# Fitting a nanobody to glutathione S-transferase

A glutamate on one of the target's helices lies at the heart of this site, met by an arginine and several aromatic side chains of the starting nanobody. The target is a glutathione S-transferase from Alphaproteobacteria, possibly a single domain of it. All structures and binding effects described here are computed, and none is measured.

Target sequence: MIYKVLTADQLAEVERGGLMQAPVDIADGYVHFSTSKQVQETLSTWFWDQTGCVLVSVSSNDFGPDLKWEVSRGGDFFPHVYAEVREYHISSIWPLDEFDADGSPLAPEFVLRQPEPTSKPERKA

Starting nanobody: DVQLQESGGGLVQAGGSLRLSCAASGSVSSLASMGWWRQAPGKEREFVARIYNTGFIYLADSVKGRFTISIDSAENTLALQMNRLKPEDTAVYYCFATRGQEYWGQGTQVTVSS

Modelled complex:
């Protein structure tokens, strides 16, 4: 499974049959996702003090060659989807209603325990 | 490999109530969500409500406070309770389900007379 944070407005667009995308996805030309091991850093970096967000999961297997593992912040591989992502790709949704002391939304405990996809490349030291 | 069968459509007076049901059969394990769309004559289809396998519910603004979506896990049956119906709720209501792709029912007619 790979994960994406959506604002309330982004979720509304997806539920009405639109595309799953954030402004950064439009700018970069692919849909940004995080693994279970990357998601809390994503929340802390980009989503602090934001209420009404949800975390969605999609299967990394649903995209075939359109899923690419590309090096990004911190030198790790992040999953990037070069395809439209729609509501029927969503496997699960969690509201992000709990926050740490710095105002970052907390990822659900269930999500944090999940393994990363086996397709993720190994990082070279 | 997922079949959806709607029931419960009909004619009802404005202010009335109606309960739609959708029975799912076939390969129903691991469905991610089930829900309802509707289409009025001459209009594009419109999202109504969805329930996810986590219990998360999303309702269109036009039906909040009037419609309730639920699932009977023992029967694999989705229900839409529609209260305080208005003439603008008149449409064909389609059950749908998702698991990496969409599955659709045949639709059931709901007609709300003034």
């Amino acid at each position: 499974m790979i994960y994406k944070v959506l604002t309330a407005d982004q979720l509304a667009e997806v539920e009405r049959g639109g595309l799953m995308q954030a402004p950064v996805d439009i700018a970069d030309g692919y849909v940004h996702f995080s693994t279970s091991k990357q998601v809390q850093e994503t929340l802390s970096t980009w989503f602090w003090d934001q209420t009404g967000c949800v975390l969605v999961s999609v299967s990394s297997n649903d995209f075939g060659p359109d899923l690419k593992w590309e090096v990004s912040r911190g030198g790790d591989f992040f999953p990037h989807v070069y395809a439209e992502v729609r509501e029927y790709h969503i496997s699960s949704i969690w509201p992000l209603d709990e926050f740490d002391a710095d105002g970052s939304p907390l990822a659900p405990e269930f999500v944090l325990r999940q393994p990363e996809p086996t397709s993720k490349p190994e990082r070279k030291a | 490999d997922v079949q959806l069968q709607e029931s419960g459509g009909g004619l009802v007076q404005a202010g009335g109530s109606l309960r739609l049901s959708c029975a799912a059969s076939g390969s129903v394990s691991s469905l991610a969500s089930m829900g309802w769309w509707r289409q009025a004559p001459g209009k594009e289809r419109e999202f109504v409500a969805r329930i996810y396998n986590t219990g998360f519910i999303y309702l269109a603004d036009s039906v909040k406070g009037r419609f309730t979506i639920s699932i009977d896990s023992a029967e694999n049956t989705l229900a839409l309770q529609m209260n305080r119906l208005k003439p603008e709720d008149t449409a064909v209501y389609y059950c749908f389900a998702t698991r990496g792709q969409e599955y659709w029912g045949q639709g059931t007619q709901v007609t709300v007379s003034s």

Numbering runs sequentially along each chain and follows no antibody scheme. The central glutamate is target E15, and the site extends to target E87, Y88 and a strand running from S91 to P95. Mutations are always in the nanobody. Each candidate is made from, and compared with, the best design so far, called the incumbent.

## Candidate 1: R50→N and T54→E

Both positions lie in CDR2. R50 forms a salt bridge with target E15 and touches E87, while T54 hydrogen-bonds to the backbone of target I93.

The pair brings a large predicted loss and is discarded. The candidate has no reliable binding pose, so its contacts cannot be read. Glutamate may be too long to reproduce threonine's backbone bond, but the two effects are not separated here.

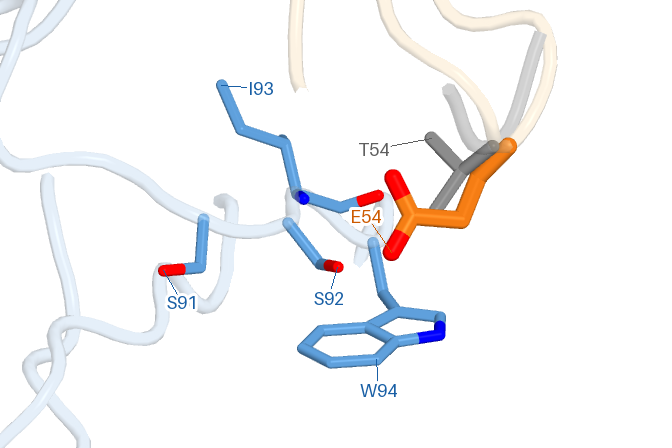
T54→E overlaid on the incumbent's pose near target S91, S92, I93 and W94, with the old side chain gray, the new one orange and target residues blue. Here and below, any dashes link polar atoms that lie close in one sampled model; the text counts only contacts that most of the models share.

## Candidate 2: T98→D

T98, in CDR3, rests against target Y88.

Computed binding goes down sharply, and no convincing complex emerges. Aspartate lacks threonine's methyl group and brings a negative charge near target E87, either of which could be costly.

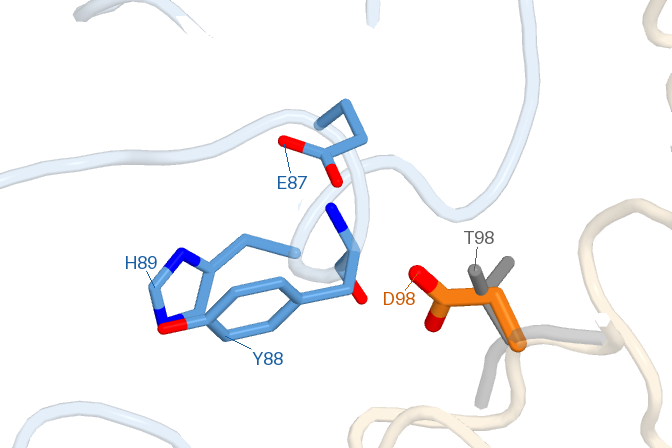
T98→D overlaid on the incumbent's pose beside target E87, Y88 and H89.

## Candidate 3: Y52→R and Y58→Q

In CDR2, Y52 hydrogen-bonds to target E15 and lies against E15, I90 and I93. Y58 covers target L11, A12 and E15.

These mutations are predicted to destabilize the complex severely, leaving its arrangement uncertain. Both remove a flat ring from partly nonpolar surface, which flexible polar chains probably cover poorly. Their separate costs are unknown.

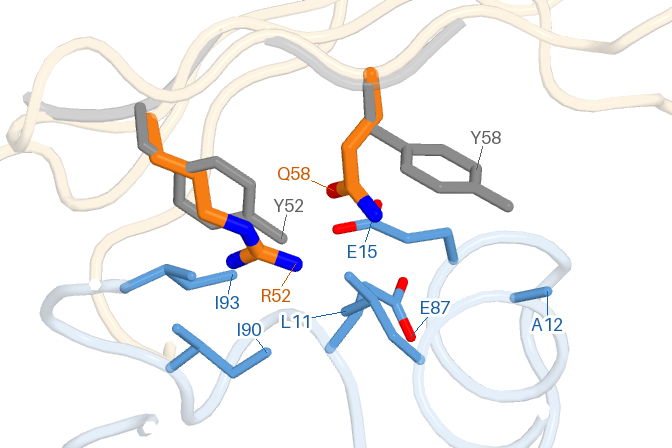
Y52→R and Y58→Q overlaid on the incumbent's pose with target L11, A12, E15, E87, I90 and I93.

## Candidate 4: Y52→H and F56→I

Y52 spans target E15, I90 and I93. F56, also in CDR2, sits on a hydrophobic patch formed by target L11, V54, I93 and P95.

The result is a large predicted loss, with no dependable pose. Both replacements are smaller and may leave gaps around target I93, though neither can be singled out.

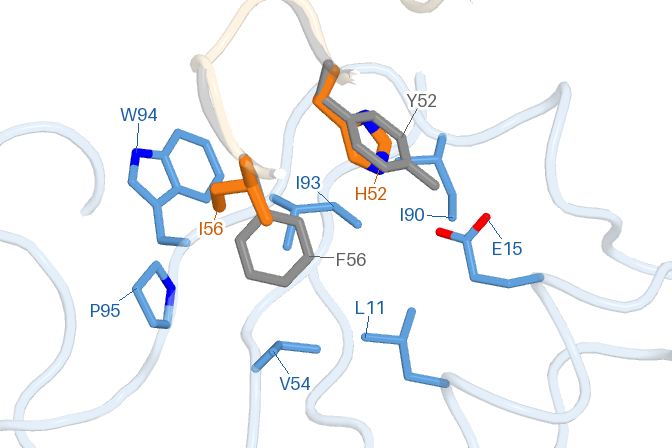
Y52→H and F56→I overlaid on the incumbent's pose among target L11, E15, V54, I90, I93 and P95.

## Candidate 5: T98→K

The threonine that touches target Y88 now becomes a long, positively charged residue.

Computed binding falls steeply, and the nanobody's placement becomes unclear. Since both charges fare badly, the position probably depends more on threonine's compact shape than on attraction to nearby target E87.

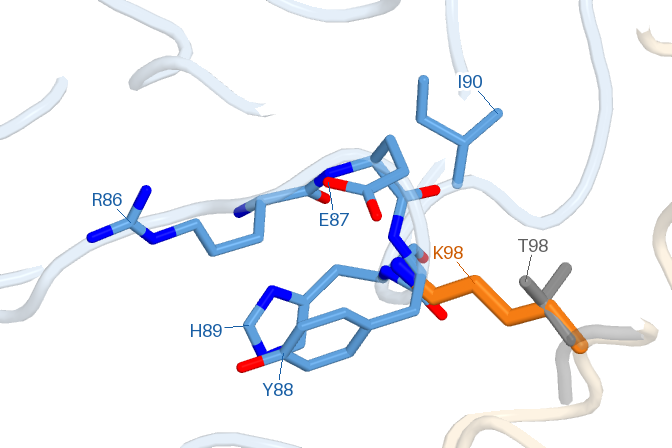
T98→K overlaid on the incumbent's pose near target R86, E87, Y88, H89 and I90.

## Candidate 6: N53→L and T54→D

N53 hydrogen-bonds to target S92 and the backbone of S91. T54 continues along that strand with its bond to the I93 backbone.

A large predicted loss follows, without a trustworthy pose. Leucine's side chain cannot form hydrogen bonds, and aspartate cannot donate one as threonine does. The pair plausibly loosens CDR2 from the strand, though the share of each is unresolved.

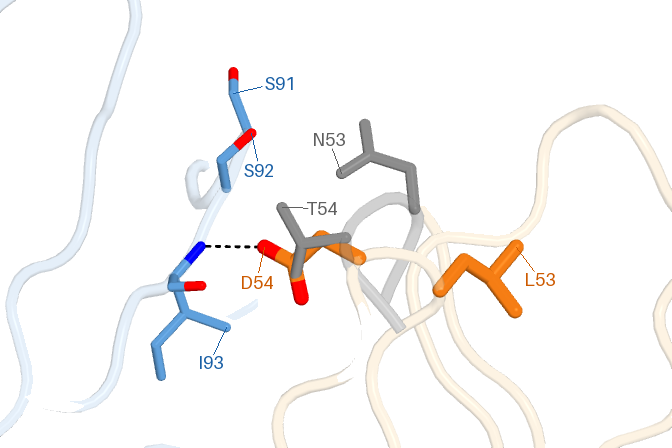
N53→L and T54→D beside target S91, S92 and I93.

## Candidate 7: G100→R

G100, in CDR3, makes a backbone-to-backbone hydrogen bond with target Y88.

Computed binding goes up, and this candidate becomes the incumbent. R100 keeps the backbone bond and also reaches target D62. The added contact may help, but so may replacing a flexible glycine with a residue that steadies the loop.

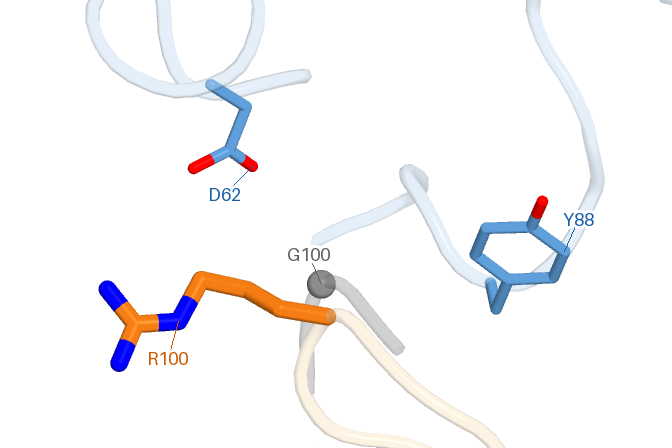
G100→R with target D62 and Y88.

## Candidate 8: T54→F

T54 supplies the hydrogen bond to the target I93 backbone and is mutated alone this time.

Phenylalanine is predicted to destabilize the complex greatly, and no clear pose is found. The ring is bulky and has no hydroxyl. Together with the earlier acidic variants, this suggests that a small hydrogen-bond donor suits the strand edge.

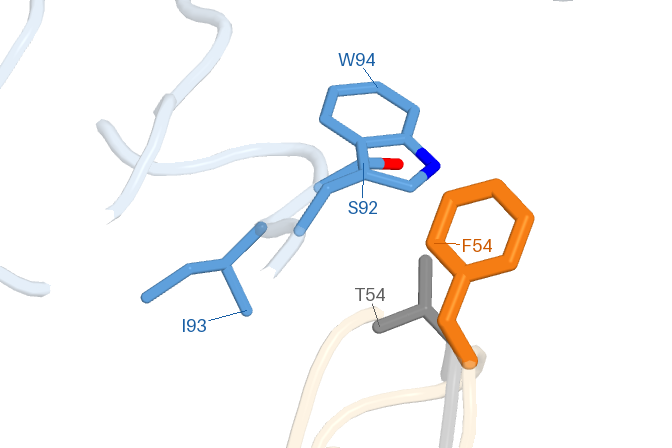
T54→F overlaid on the incumbent's pose next to target S92, I93 and W94.

## Candidate 9: R100→K

R100 touches target D62 while its backbone bonds to Y88.

Computed binding is essentially unchanged, so the incumbent keeps arginine. K100 preserves both contacts and forms a salt bridge with target D62. That ion pair brings no evident benefit, perhaps because its attraction is offset by the cost of shedding water.

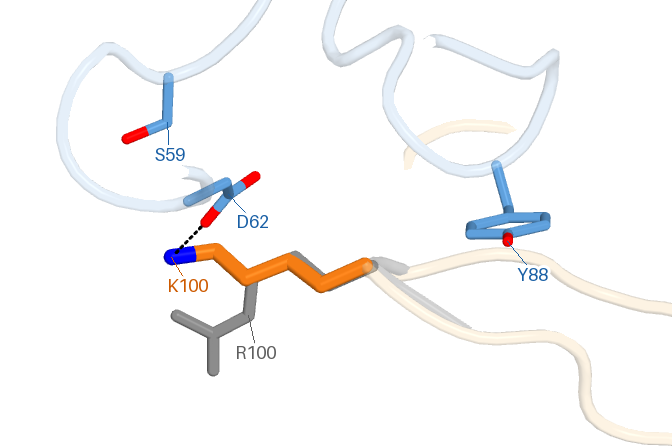
R100→K near target S59, D62 and Y88.

## Candidate 10: A32→Y

A32, in CDR1, fits against target S91.

The mutation gives a large predicted loss and no well-defined complex. An alanine that already touches the target probably has little spare room, so a tyrosine ring could push the surfaces apart.

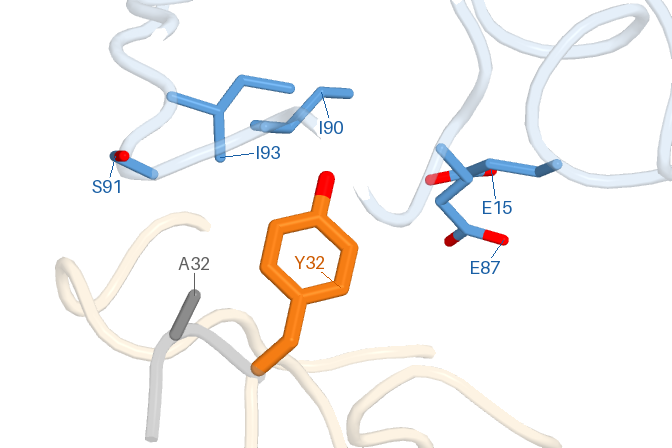
A32→Y with target E15, E87, I90, S91 and I93.

## Candidate 11: Y52→E and Y58→F

Y52 bonds to target E15 and contacts I90 and I93, while Y58 lies along the helix carrying target L11, A12 and E15.

Computed binding drops far below the incumbent's, and the pose is unresolved. Y52→E is the likelier cause, since it removes a ring and places an acid near target E15. Y58→F removes only a hydroxyl, but its own effect is not isolated.

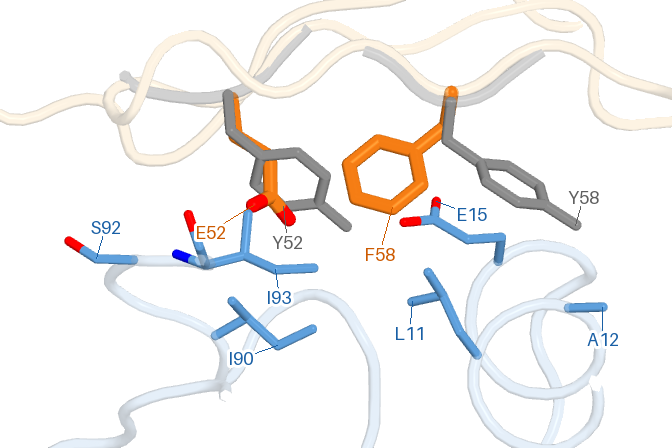
Y52→E and Y58→F overlaid on the incumbent's pose with target L11, A12, E15, I90, S92 and I93.

## Candidate 12: F56→L

F56 covers target L11, V54, I93 and P95. Leucine keeps the position hydrophobic.

Here the predicted loss is large, and the nanobody finds no convincing placement. Hydrophobicity alone seems insufficient. The patch probably needs the breadth of the ring, which also fits the earlier isoleucine variant.

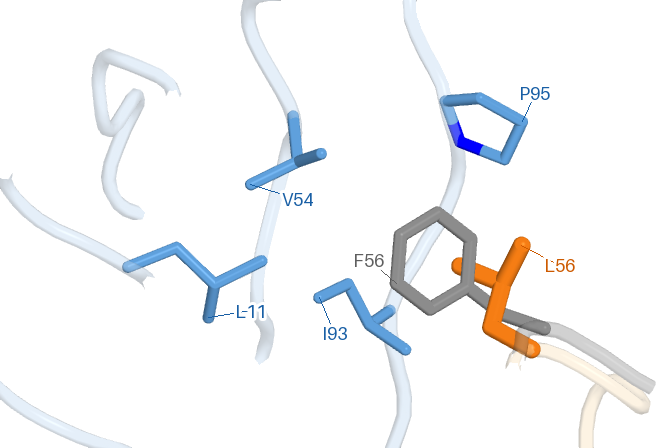
F56→L with target L11, V54, I93 and P95.

## Candidate 13: T98→Q

T98, the contact with target Y88, is exchanged for an uncharged polar residue.

Glutamine is predicted to destabilize the complex strongly, with no reliable pose. Acidic, basic and neutral replacements all fare badly, suggesting that threonine's short, branched shape matters, either against target Y88 or in holding CDR3 in place.

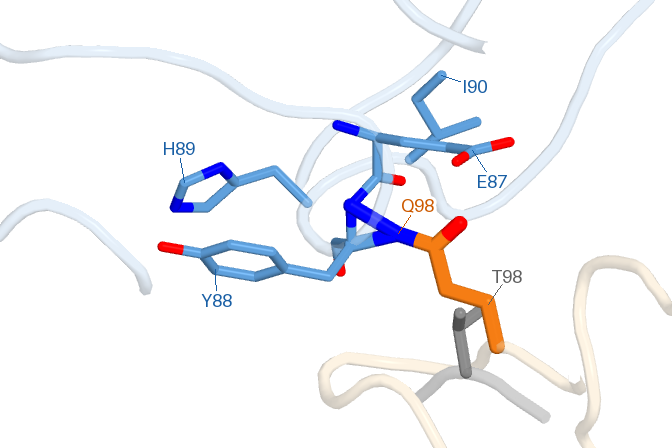
T98→Q beside target E87, Y88, H89 and I90.

## Candidate 14: Y52→H

Y52, with its bond to target E15 and its contacts with I90 and I93, is now mutated alone.

Computed binding goes down heavily, and the arrangement is again uncertain. This mutation could therefore account for the loss in candidate 4 by itself. Histidine is aromatic, but probably too short to reach target E15 while covering the isoleucines.

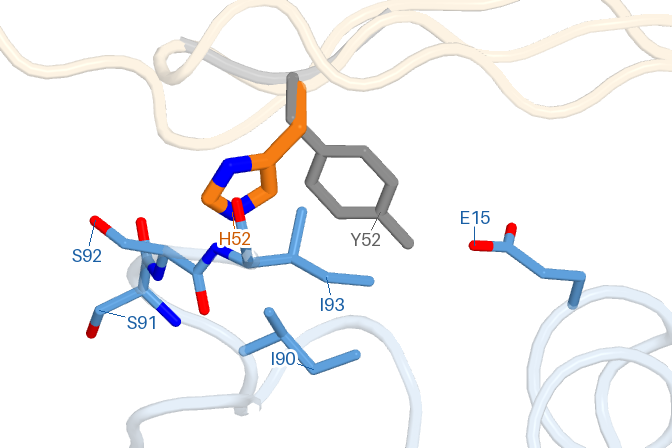
Y52→H overlaid on the incumbent's pose near target E15, I90, S91, S92 and I93.

## Candidate 15: R100→V

R100 contacts target D62 and holds the backbone bond to Y88.

Valine brings a large predicted loss, and no credible pose remains. Losing the D62 contact is an unlikely full explanation, since glycine lacks it too. Valine branches right beside the backbone and may crowd the bond to target Y88 or distort the loop.

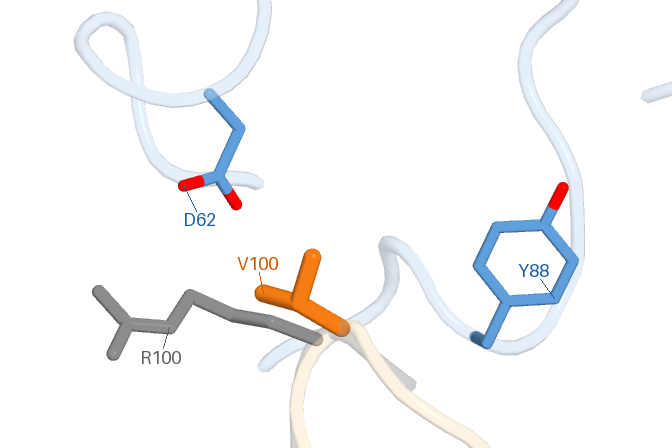
R100→V with target D62 and Y88.

## Candidate 16: R50→N

In the incumbent, R50 lies against target E15 and E87 and forms salt bridges with both.

The mutation is predicted to stabilize the complex, and the candidate takes over as incumbent. N50 hydrogen-bonds to both glutamates, and the nanobody's S33 and Y52 gain hydrogen bonds to target E87. The shorter side chain probably makes room for this network, which appears to outweigh the lost salt bridges. The result also points to T54→E as the problem in candidate 1, although that candidate lacked R100.

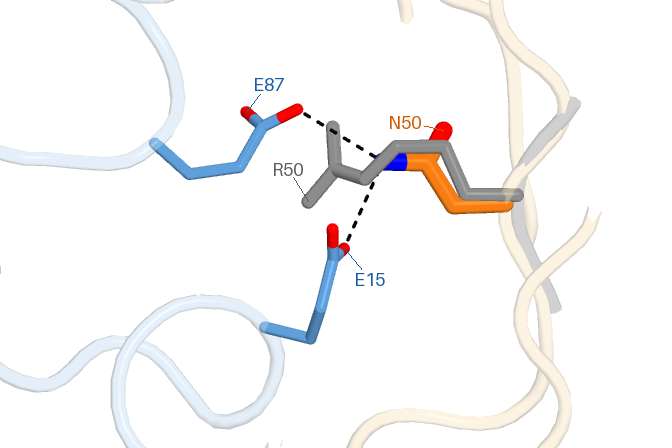
R50→N with target E15 and E87.

## Candidate 17: L31→F and R100→A

L31, in CDR1, has no persistent contact with the target. R100 now touches and forms a salt bridge with target D62, alongside its backbone bond to Y88.

The pair gives a predicted gain and is carried forward. A100 keeps the backbone bond but gives up target D62, while F31 makes no lasting target contact. The contacts do not explain the gain, and neither mutation can take the credit alone. The D62 salt bridge does appear dispensable.

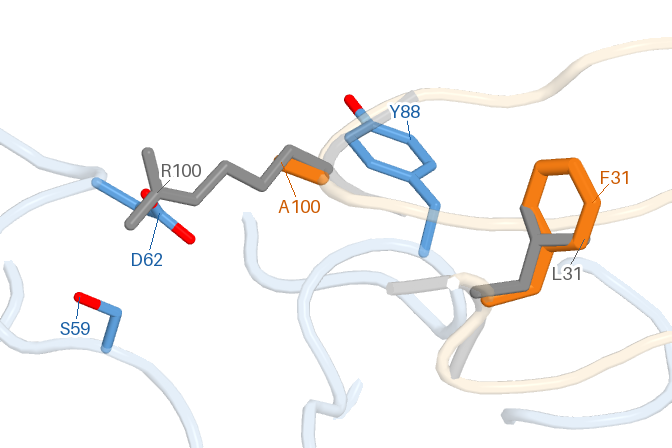
L31→F and R100→A, with target S59, D62 and Y88.

## The best design

The last incumbent is the best overall and differs from the start by L31→F, R50→N and G100→A. Its predicted gain over the start is large, and its interface is modelled with confidence.

Final nanobody: DVQLQESGGGLVQAGGSLRLSCAASGSVSSFASMGWWRQAPGKEREFVANIYNTGFIYLADSVKGRFTISIDSAENTLALQMNRLKPEDTAVYYCFATRAQEYWGQGTQVTVSS

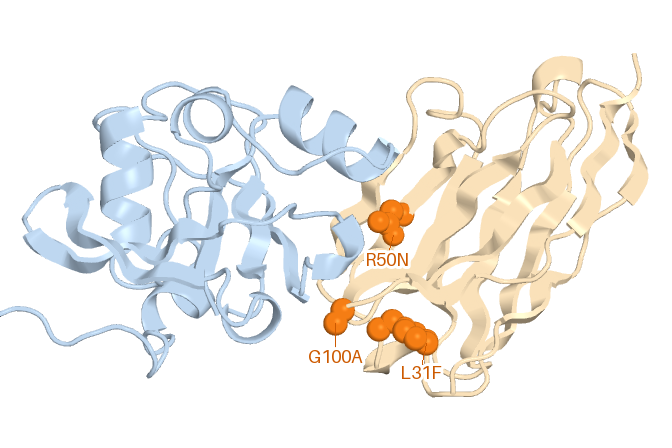
The final complex, with the target pale blue, the nanobody pale orange and side chains that differ from the start as orange spheres.

## What this target wants

The predictions favor an aromatic CDR2 face. Nanobody position 52 suits tyrosine, which bonds to target E15 and E87 while covering I90 and I93. Position 56 suits phenylalanine over target L11, V54, I93 and P95. Smaller substitutes at either position bring large predicted losses. Y58 covers the target helix, though it is never mutated alone, and framework residues W37 and F47 add untested contacts around target E15, R16 and G17.

Around target E15 and E87, the predictions favor neutral hydrogen bonds from N50, S33 and Y52 over an arginine at position 50. Along the target strand from S91 to I93, they favor keeping the small A32 and the short polar N53 and T54, and avoiding bulky rings at positions 32 and 54.

At target Y88, the favored arrangement is threonine at nanobody position 98, rather than a charged or longer residue, together with a backbone bond from position 100. Alanine, arginine and lysine all support that bond in the models, valine is best avoided, and a positive charge facing target D62 appears optional.